# Single-residue changes in a minibinder against a pyridoxamine 5'-phosphate oxidase domain protein

Target sequence: MAKMAEEVIKAIGEYKPALVATADKNGMPNVSLKGSLRLLDDERVVFVNLRSPRTVKNLQENPFISATAFDPATRKGWRVWGKAEIVTSGALFEKFKKEYAERGTINHVIIINVDEALAF

Starting design, a 67-residue minibinder: MTEEEYNKLSKSEIAELFQEFARAASGQVRRDPERDKAFDKALDKLMDAMAKHPEKAAELLKPFDDV

Predicted complex (target, then binder):
Amino acid sequence: MAKMAEEVIKAIGEYKPALVATADKNGMPNVSLKGSLRLLDDERVVFVNLRSPRTVKNLQENPFISATAFDPATRKGWRVWGKAEIVTSGALFEKFKKEYAERGTINHVIIINVDEALAF
Amino acid sequence: MTEEEYNKLSKSEIAELFQEFARAASGQVRRDPERDKAFDKALDKLMDAMAKHPEKAAELLKPFDDV
């Protein structure tokens, strides 16, 4: 894991939703949009996975994940790369389950342990 | 998004650019400097199309929405 620069931390708070990319063990791609993606701390980001079963399936066999968000008009944004941790129980999971209760029953919270990040 | 939904995307310019971006992004789940150029090119095209056609872009990306 690596600490994210302050400009990246600021950009993650500013640009949403995130486009989250995963791949299966053979490299077959999947992308979904995550409005919930946010900082957990200076080395980690977190998002809720509600309607994206392929994302979870891919991460179970290939933990590498990347995410980006941007403003198409200004072309500013951010990218992160890291390794996923799938969370299905505990205090963090229950916090997000409560937060998103009106949207549906979540089954997975995904932490990205950041390896590299940049703002652009 | 299901594989079936992905395969039903129209052949509009924005849908094609999103598929190009998805391939570039998934090839970049582990950072690779040589693939950064392909990702940047795909992202630039997608951002340009989204800026010019924001309502159409929002409609085409709706099936990929999660929370």
């Amino acid at each position: 894991m690596a600490k994210m620069a302050e400009e990246v931390i600021k950009a993650i708070g500013e640009y949403k939703p995130a486009l989250v990319a995963t791949a299966d063990k053979n490299g077959m791609p999947n992308v979904s949009l995550k409005g919930s993606l946010r900082l957990l701390d200076d080395e980690r980001v977190v998002f809720v996975n509600l309607r994206s079963p392929r994302t979870v399936k891919n991460l179970q066999e290939n933990p590498f994940i990347s995410a980006t968000a941007f403003d198409p008009a200004t072309r500013k944004g951010w990218r992160v790369w890291g390794k996923a941790e799938i969370v299905t129980s505990g205090a963090l999971f229950e916090k997000f389950k409560k937060e998103y209760a009106e949207r549906g029953t979540i089954n997975h919270v995904i932490i990205i342990n950041v390896d590299e990040a940049l703002a652009f | 998004m299901t594989e079936e939904e992905y395969n039903k995307l129209s052949k509009s310019e924005i849908a094609e650019l999103f598929q190009e971006f998805a391939r570039a992004a998934s090839g970049q789940v582990r950072r690779d400097p040589e693939r950064d150029k392909a990702f940047d090119k795909a992202l630039d095209k997608l951002m340009d199309a989204m800026a010019k056609h924001p309502e159409k872009a929002a409609e085409l990306l709706k099936p990929f929405d999660d929370v």

The target was a pyridoxamine 5'-phosphate oxidase N-terminal domain-containing protein from the Terrabacteria group, and the site lay mostly on its strands. The binder's second helix covered target Leu19 and Val31, and the following loop reached target Phe64, Trp81 and Glu116. The third helix crossed target Phe70, Arg75 and Arg79, while the fourth helix and tail ran along target Leu33 toward Ser36 and Leu50.

All structures and binding outcomes described here came from computation rather than measurement. Each variant was compared with the incumbent, the best design up to that point.

## Methionine in place of Phe21

Methionine in place of Phe21 ranked about level with the starting design and was not kept. The ring, on the second helix, had rested against target Leu19 and Thr68, whereas methionine only grazed Leu19. New contacts elsewhere, with target Ala23 and Val31, may have offset the loss.

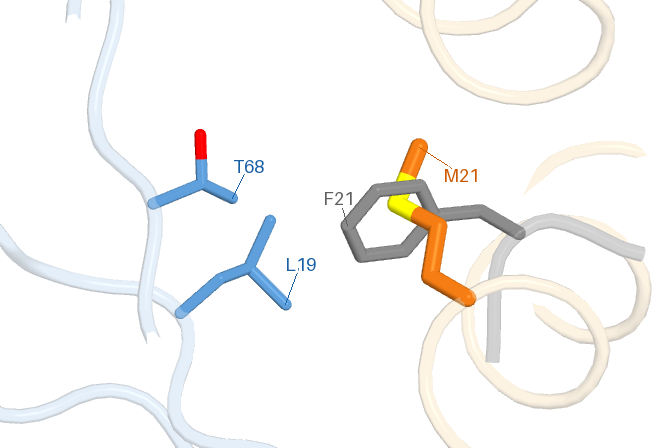
Methionine (orange) in place of Phe21 (gray), with target Leu19 and Thr68 in blue. Each close-up shows one of several predicted models, with close polar atoms joined by dashes; the description keeps to bonds found in a majority of the models.

## Asparagine in place of Gln28

Asparagine in place of Gln28 was predicted to boost binding, and this variant became the incumbent. The loop glutamine had only brushed target Arg79 and Trp81. With the shorter amide, the residue's backbone hydrogen-bonded to Trp81, and binder Ser26 gained a bond to the backbone of target Asn30, suggesting a better-seated loop.

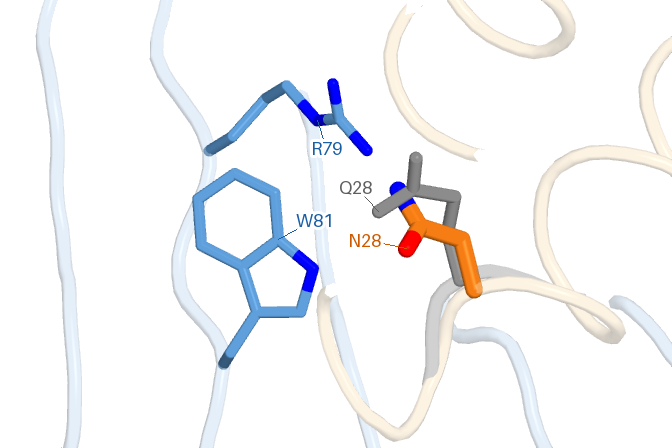
Asparagine in place of Gln28, with target Arg79 and Trp81.

## Phenylalanine in place of Asn28

Phenylalanine in place of Asn28 ranked far worse. The bond to target Trp81 gave way to a glancing contact with target Phe64, and binder Ser26 lost its hold on target Thr22, Pro29 and Asn30. The bulky ring probably displaced the end of the second helix.

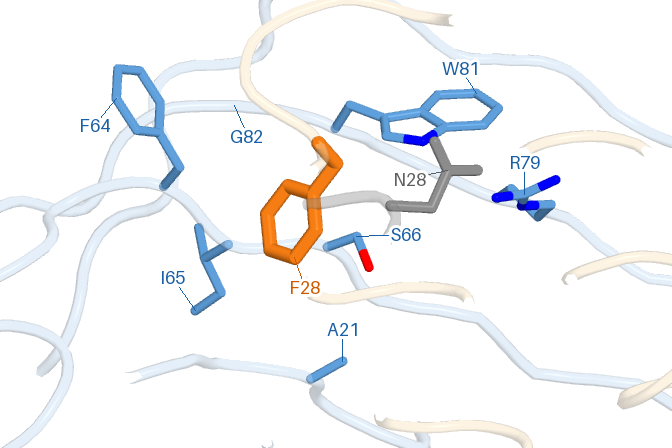
Phenylalanine in place of Asn28, with target residues including Phe64, Arg79 and Trp81.

## Leucine in place of Asp36

Leucine in place of Asp36 was expected to hurt binding greatly. On the third helix, aspartate had lightly touched target Arg79 and Trp81. Leucine kept only the Trp81 contact, and binder Val29 lost target Thr22 and Ile65. A negative charge near Arg79 may have mattered more than the sparse contacts implied.

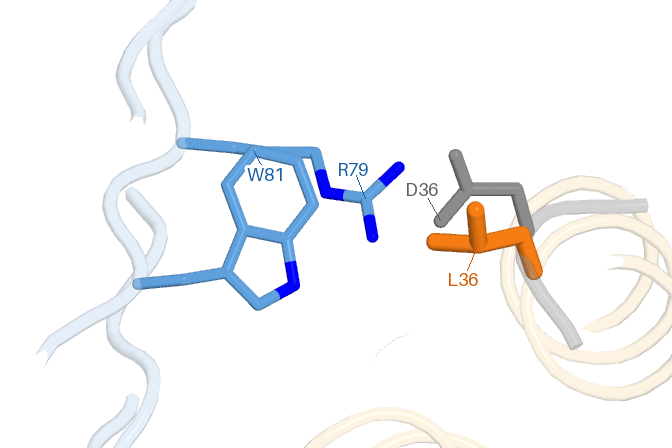
Leucine in place of Asp36, with target Arg79 and Trp81.

## Threonine in place of Asp66

Threonine in place of Asp66 left the ranking essentially unchanged, and the incumbent stood. The tail aspartate had formed a salt bridge with target Lys34 and hydrogen bonds to target Ser52 and the backbone of Leu50 and Arg51. Threonine merely skimmed target Arg103. The contacts did not explain why this cost so little.

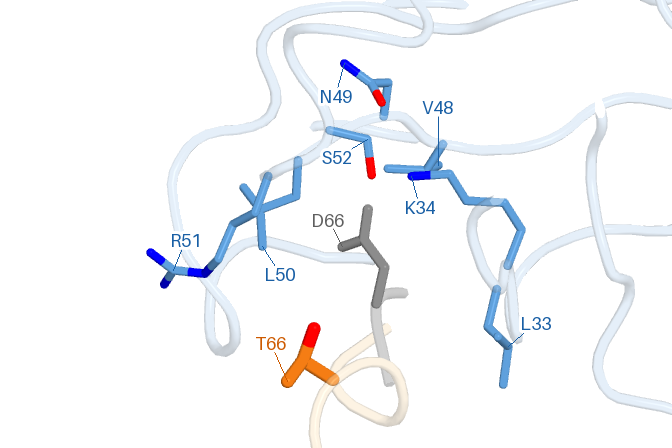
Threonine in place of Asp66, with target residues including Lys34, Leu50, Arg51 and Ser52.

## Leucine in place of Asp44

Leucine in place of Asp44 was predicted to be neutral and was not adopted. This third-helix aspartate had held target Arg75 through a salt bridge and a backbone hydrogen bond, whereas leucine hardly reached it. Surface salt bridges compete with water and often contribute little, as may have been true here.

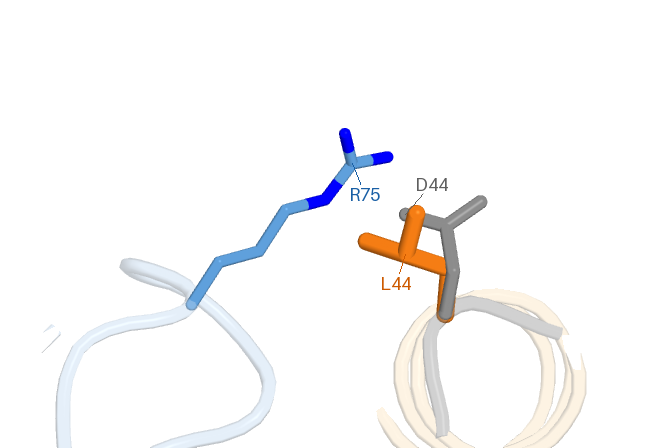
Leucine in place of Asp44, with target Arg75.

## Alanine in place of Asp36

With alanine in place of Asp36, the variant was expected to be a much weaker binder. The light contacts with target Arg79 and Trp81 vanished, and binder Ser26 parted from target Thr22, Pro29 and Asn30. Since both a small and a larger nonpolar residue fared badly, the missing carboxylate was a likelier cause than size.

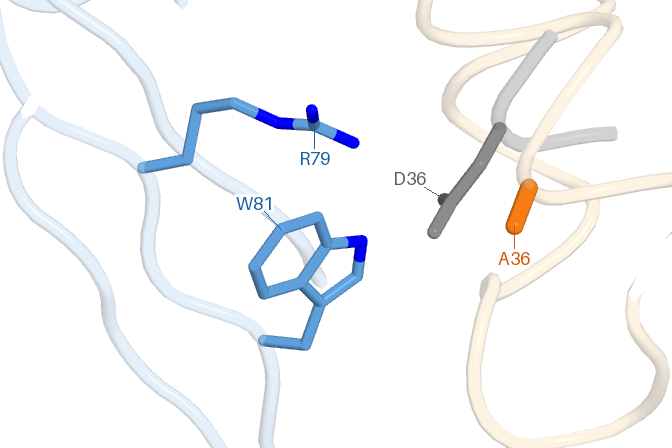
Alanine in place of Asp36, with target Arg79 and Trp81.

## Arginine in place of Ala25

Arginine in place of Ala25 was predicted to diminish binding sharply. The second-helix alanine had sat lightly against target Ala21, Val31 and Ser66. Arginine reached target Trp81 but brought its positive charge near target Arg79, and binder Ser26 lost its hydrogen bonds to the target backbone. Crowding and repulsion plausibly both contributed.

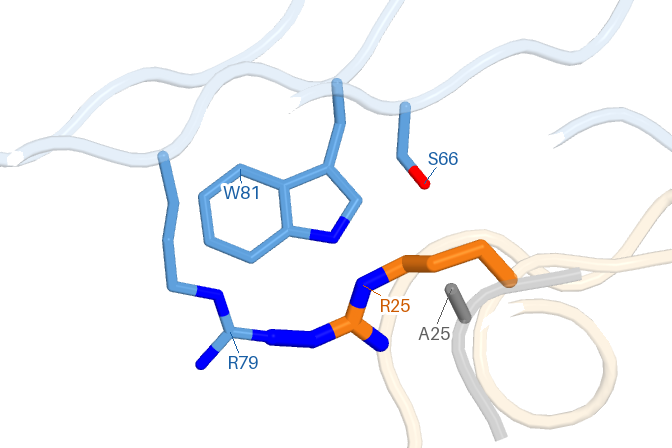
Arginine in place of Ala25, with the previous binder overlaid on the new pose and target Ser66, Arg79 and Trp81 drawn.

## Isoleucine in place of Phe21

Isoleucine in place of Phe21 ranked worse. Like methionine, it gave up target Thr68 and retained only a faint contact with target Leu19. Because methionine had been tolerated, the difference may have lain in isoleucine's branched, less adaptable shape.

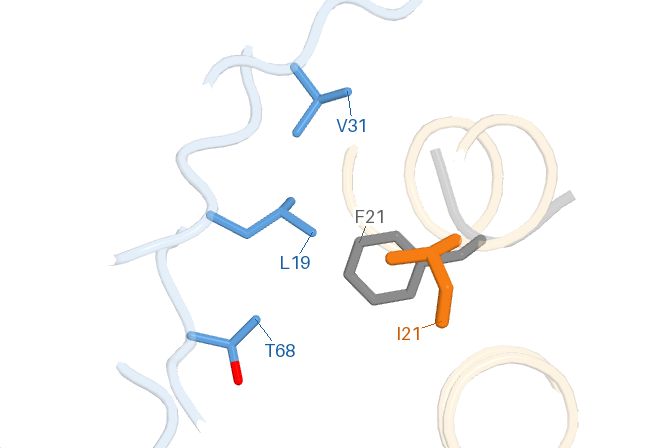
Isoleucine in place of Phe21, with target Leu19, Val31 and Thr68.

## Tyrosine in place of Asn28

Tyrosine in place of Asn28 was expected to hurt binding. It traded the bond to target Trp81 for a marginal contact with target Phe64. Binder Ser26 lost target Asn30, and binder Val29 lost target Ala21 and Thr22, again suggesting that a ring here unsettled its neighbours.

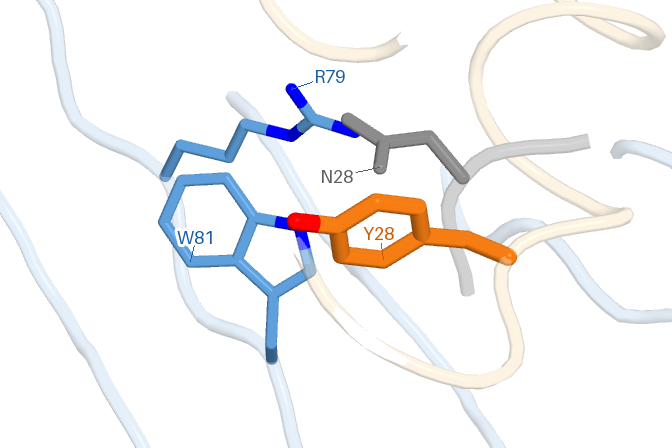
Tyrosine in place of Asn28, with target Arg79 and Trp81.

## Leucine in place of Val29

Leucine in place of Val29 ranked better and was carried forward. The loop valine had lain against target Ala21, Thr22, Phe64 and Ile65. Leucine kept these partners and added target Ala23 and Ser66, while binder Arg31 regained close contact with target Glu116. The longer side chain appeared to fill this patch of strands more completely.

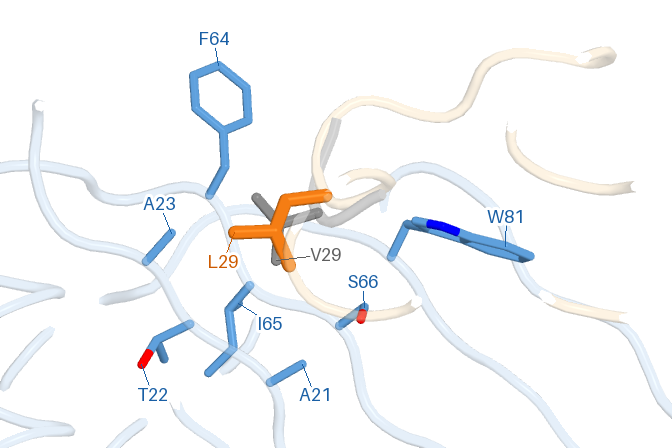
Leucine in place of Val29, with target residues including Ala21, Ala23, Phe64 and Ser66.

## Methionine in place of Leu43

Methionine in place of Leu43 made no appreciable difference to predicted binding, so leucine stayed. From the third helix, both side chains nestled against target Phe70 and Phe120, an aromatic surface that seemed to accept either hydrophobic shape.

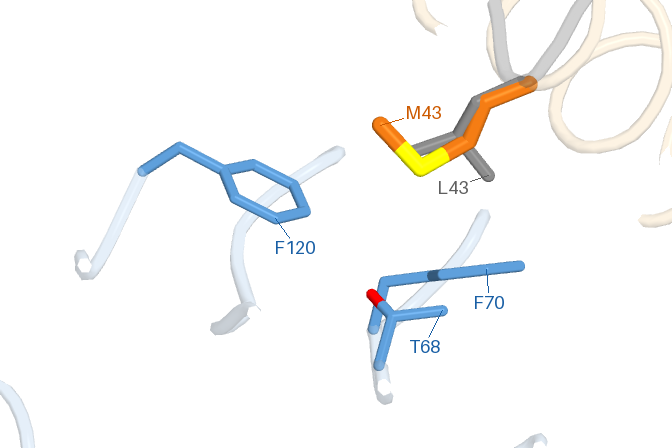
Methionine in place of Leu43, with target Thr68, Phe70 and Phe120.

## Tryptophan in place of Asn28

Tryptophan in place of Asn28 was expected to give a far weaker binder. It lost the bond to target Trp81 and found no lasting partner, while binder Ser26 lost its bonds to target Thr22 and Asn30. As with the other aromatic residues, bulk seemed to disturb the loop's fit.

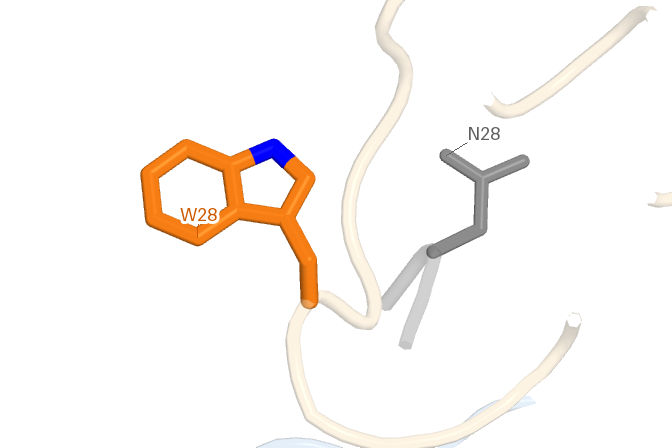
Tryptophan in place of Asn28, with the previous binder overlaid on the new pose and no target residue near enough to draw.

## Glutamine in place of Arg31

Glutamine in place of Arg31 was predicted to diminish binding. This loop position still lay against target Trp81 and Glu116, but the neutral amide could not form arginine's salt bridge with Glu116. Lost charge was the likely cause, although binder Leu29 also slipped from target Ser66.

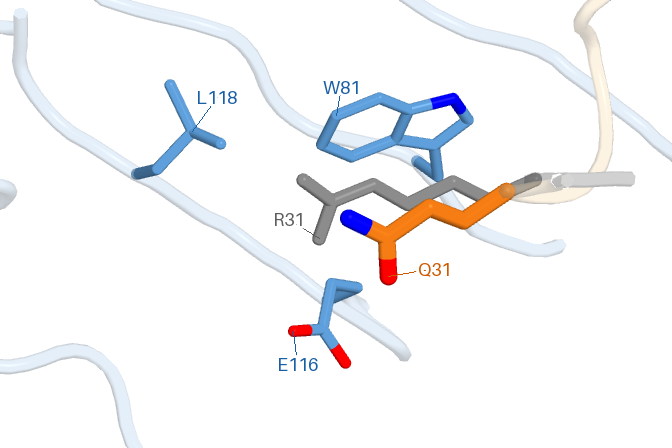
Glutamine in place of Arg31, with target Trp81, Glu116 and Leu118.

## Arginine in place of Asp48

Arginine in place of Asp48 was expected to help binding and entered the incumbent. The third-helix aspartate had scarcely met target Arg75, whereas arginine lay against it despite their like charges. Arginines can stack, and the added contact may have outweighed repulsion, but the contacts offered no firm explanation.

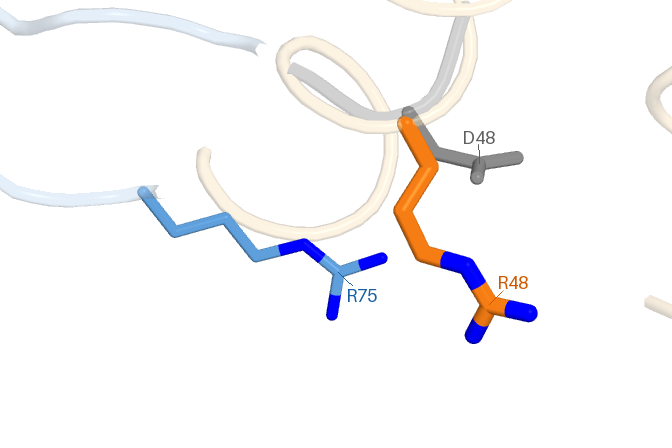
Arginine in place of Asp48, with target Arg75.

## Glutamine in place of Phe39

Glutamine in place of Phe39 ranked on a par with the incumbent and was set aside. Both residues leaned on target Arg79 from the third helix, so this contact apparently did not require an aromatic ring.

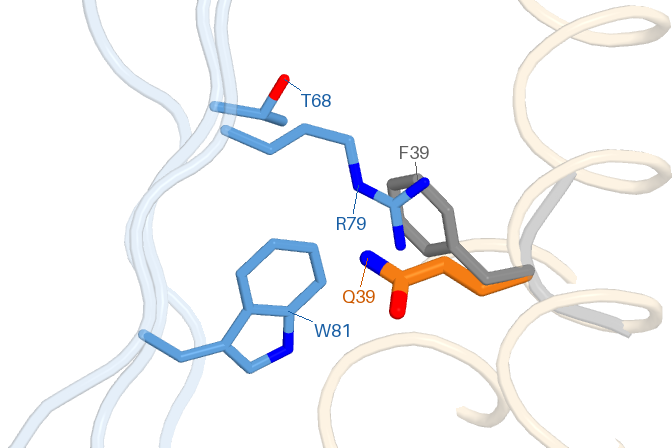
Glutamine in place of Phe39, with target Thr68, Arg79 and Trp81.

## Methionine in place of Asp65

Methionine in place of Asp65 was predicted to boost binding and was retained. The tail aspartate had only skirted target Leu33 and Arg51, while methionine settled against Leu33. A flexible nonpolar side chain presumably suited that leucine better than a carboxylate did.

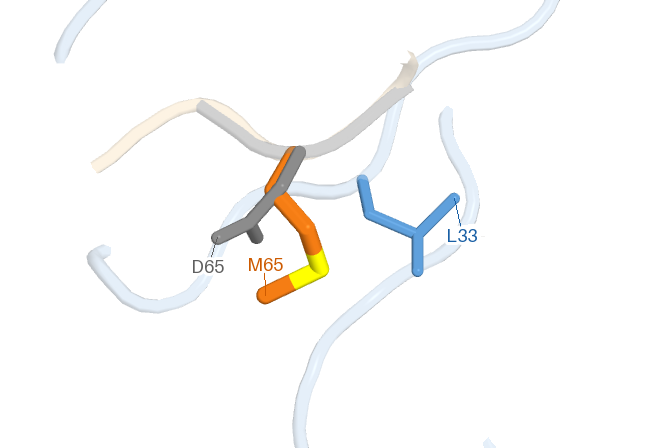
Methionine in place of Asp65, with target Leu33.

## Asparagine in place of Arg31

Asparagine in place of Arg31 ranked far worse. It lost both the contact with target Trp81 and the salt bridge to target Glu116, which it now hardly reached. Binder Ser26 and Asn28 also lost hydrogen bonds to target Asn30 and Arg79, respectively. Set beside glutamine's milder penalty, this suggested that length mattered as well as charge.

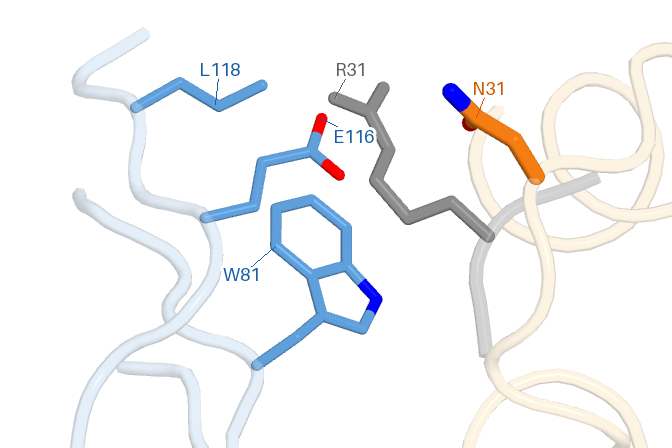
Asparagine in place of Arg31, with target Trp81, Glu116 and Leu118.

## The final design

Best design overall: MTEEEYNKLSKSEIAELFQEFARAASGNLRRDPERDKAFDKALDKLMRAMAKHPEKAAELLKPFMDV

This design carried asparagine in place of Gln28, leucine in place of Val29, arginine in place of Asp48 and methionine in place of Asp65. It ranked far better than the start, and its interface was predicted with confidence.

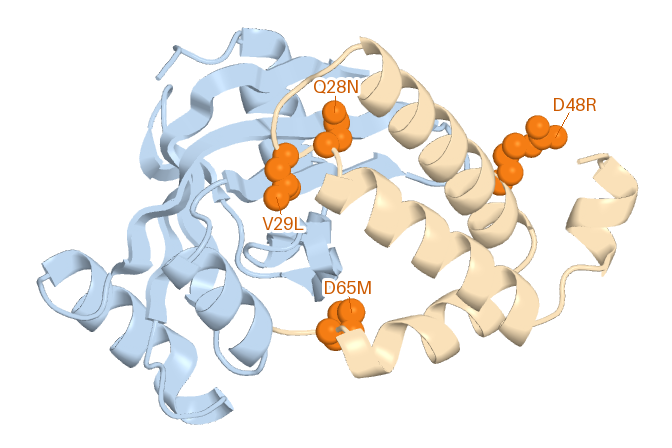
The final complex, with the target in pale blue, the binder in pale orange and side chains that differ from the start as orange spheres.

## What the predictions favored

The predictions were most sensitive around the binder's loop between the second and third helices. They favored a small residue at 25, a compact asparagine at 28, a leucine at 29 to cover the target's strands, a long, positive arginine at 31 for target Trp81 and Glu116, and an aspartate at 36 near target Arg79. Many poorly ranked variants also broke hydrogen bonds between binder Ser26 and the target backbone.

Elsewhere, the favored design offered nonpolar side chains: phenylalanine at 21 by target Leu19, leucine at 43 by target Phe70, and methionine at 65 by target Leu33. Methionine served about as well at 21 and 43, and arginine outranked aspartate at 48. Binder positions 39, 44 and 66 each tolerated the one replacement tried, while binder Phe18, Met47, Met50 and Val67 lined the interface but were never varied.

The changes to avoid, by these predictions, were aromatic rings at 28, arginine at 25, isoleucine at 21, and removal of the charge at either 31 or 36.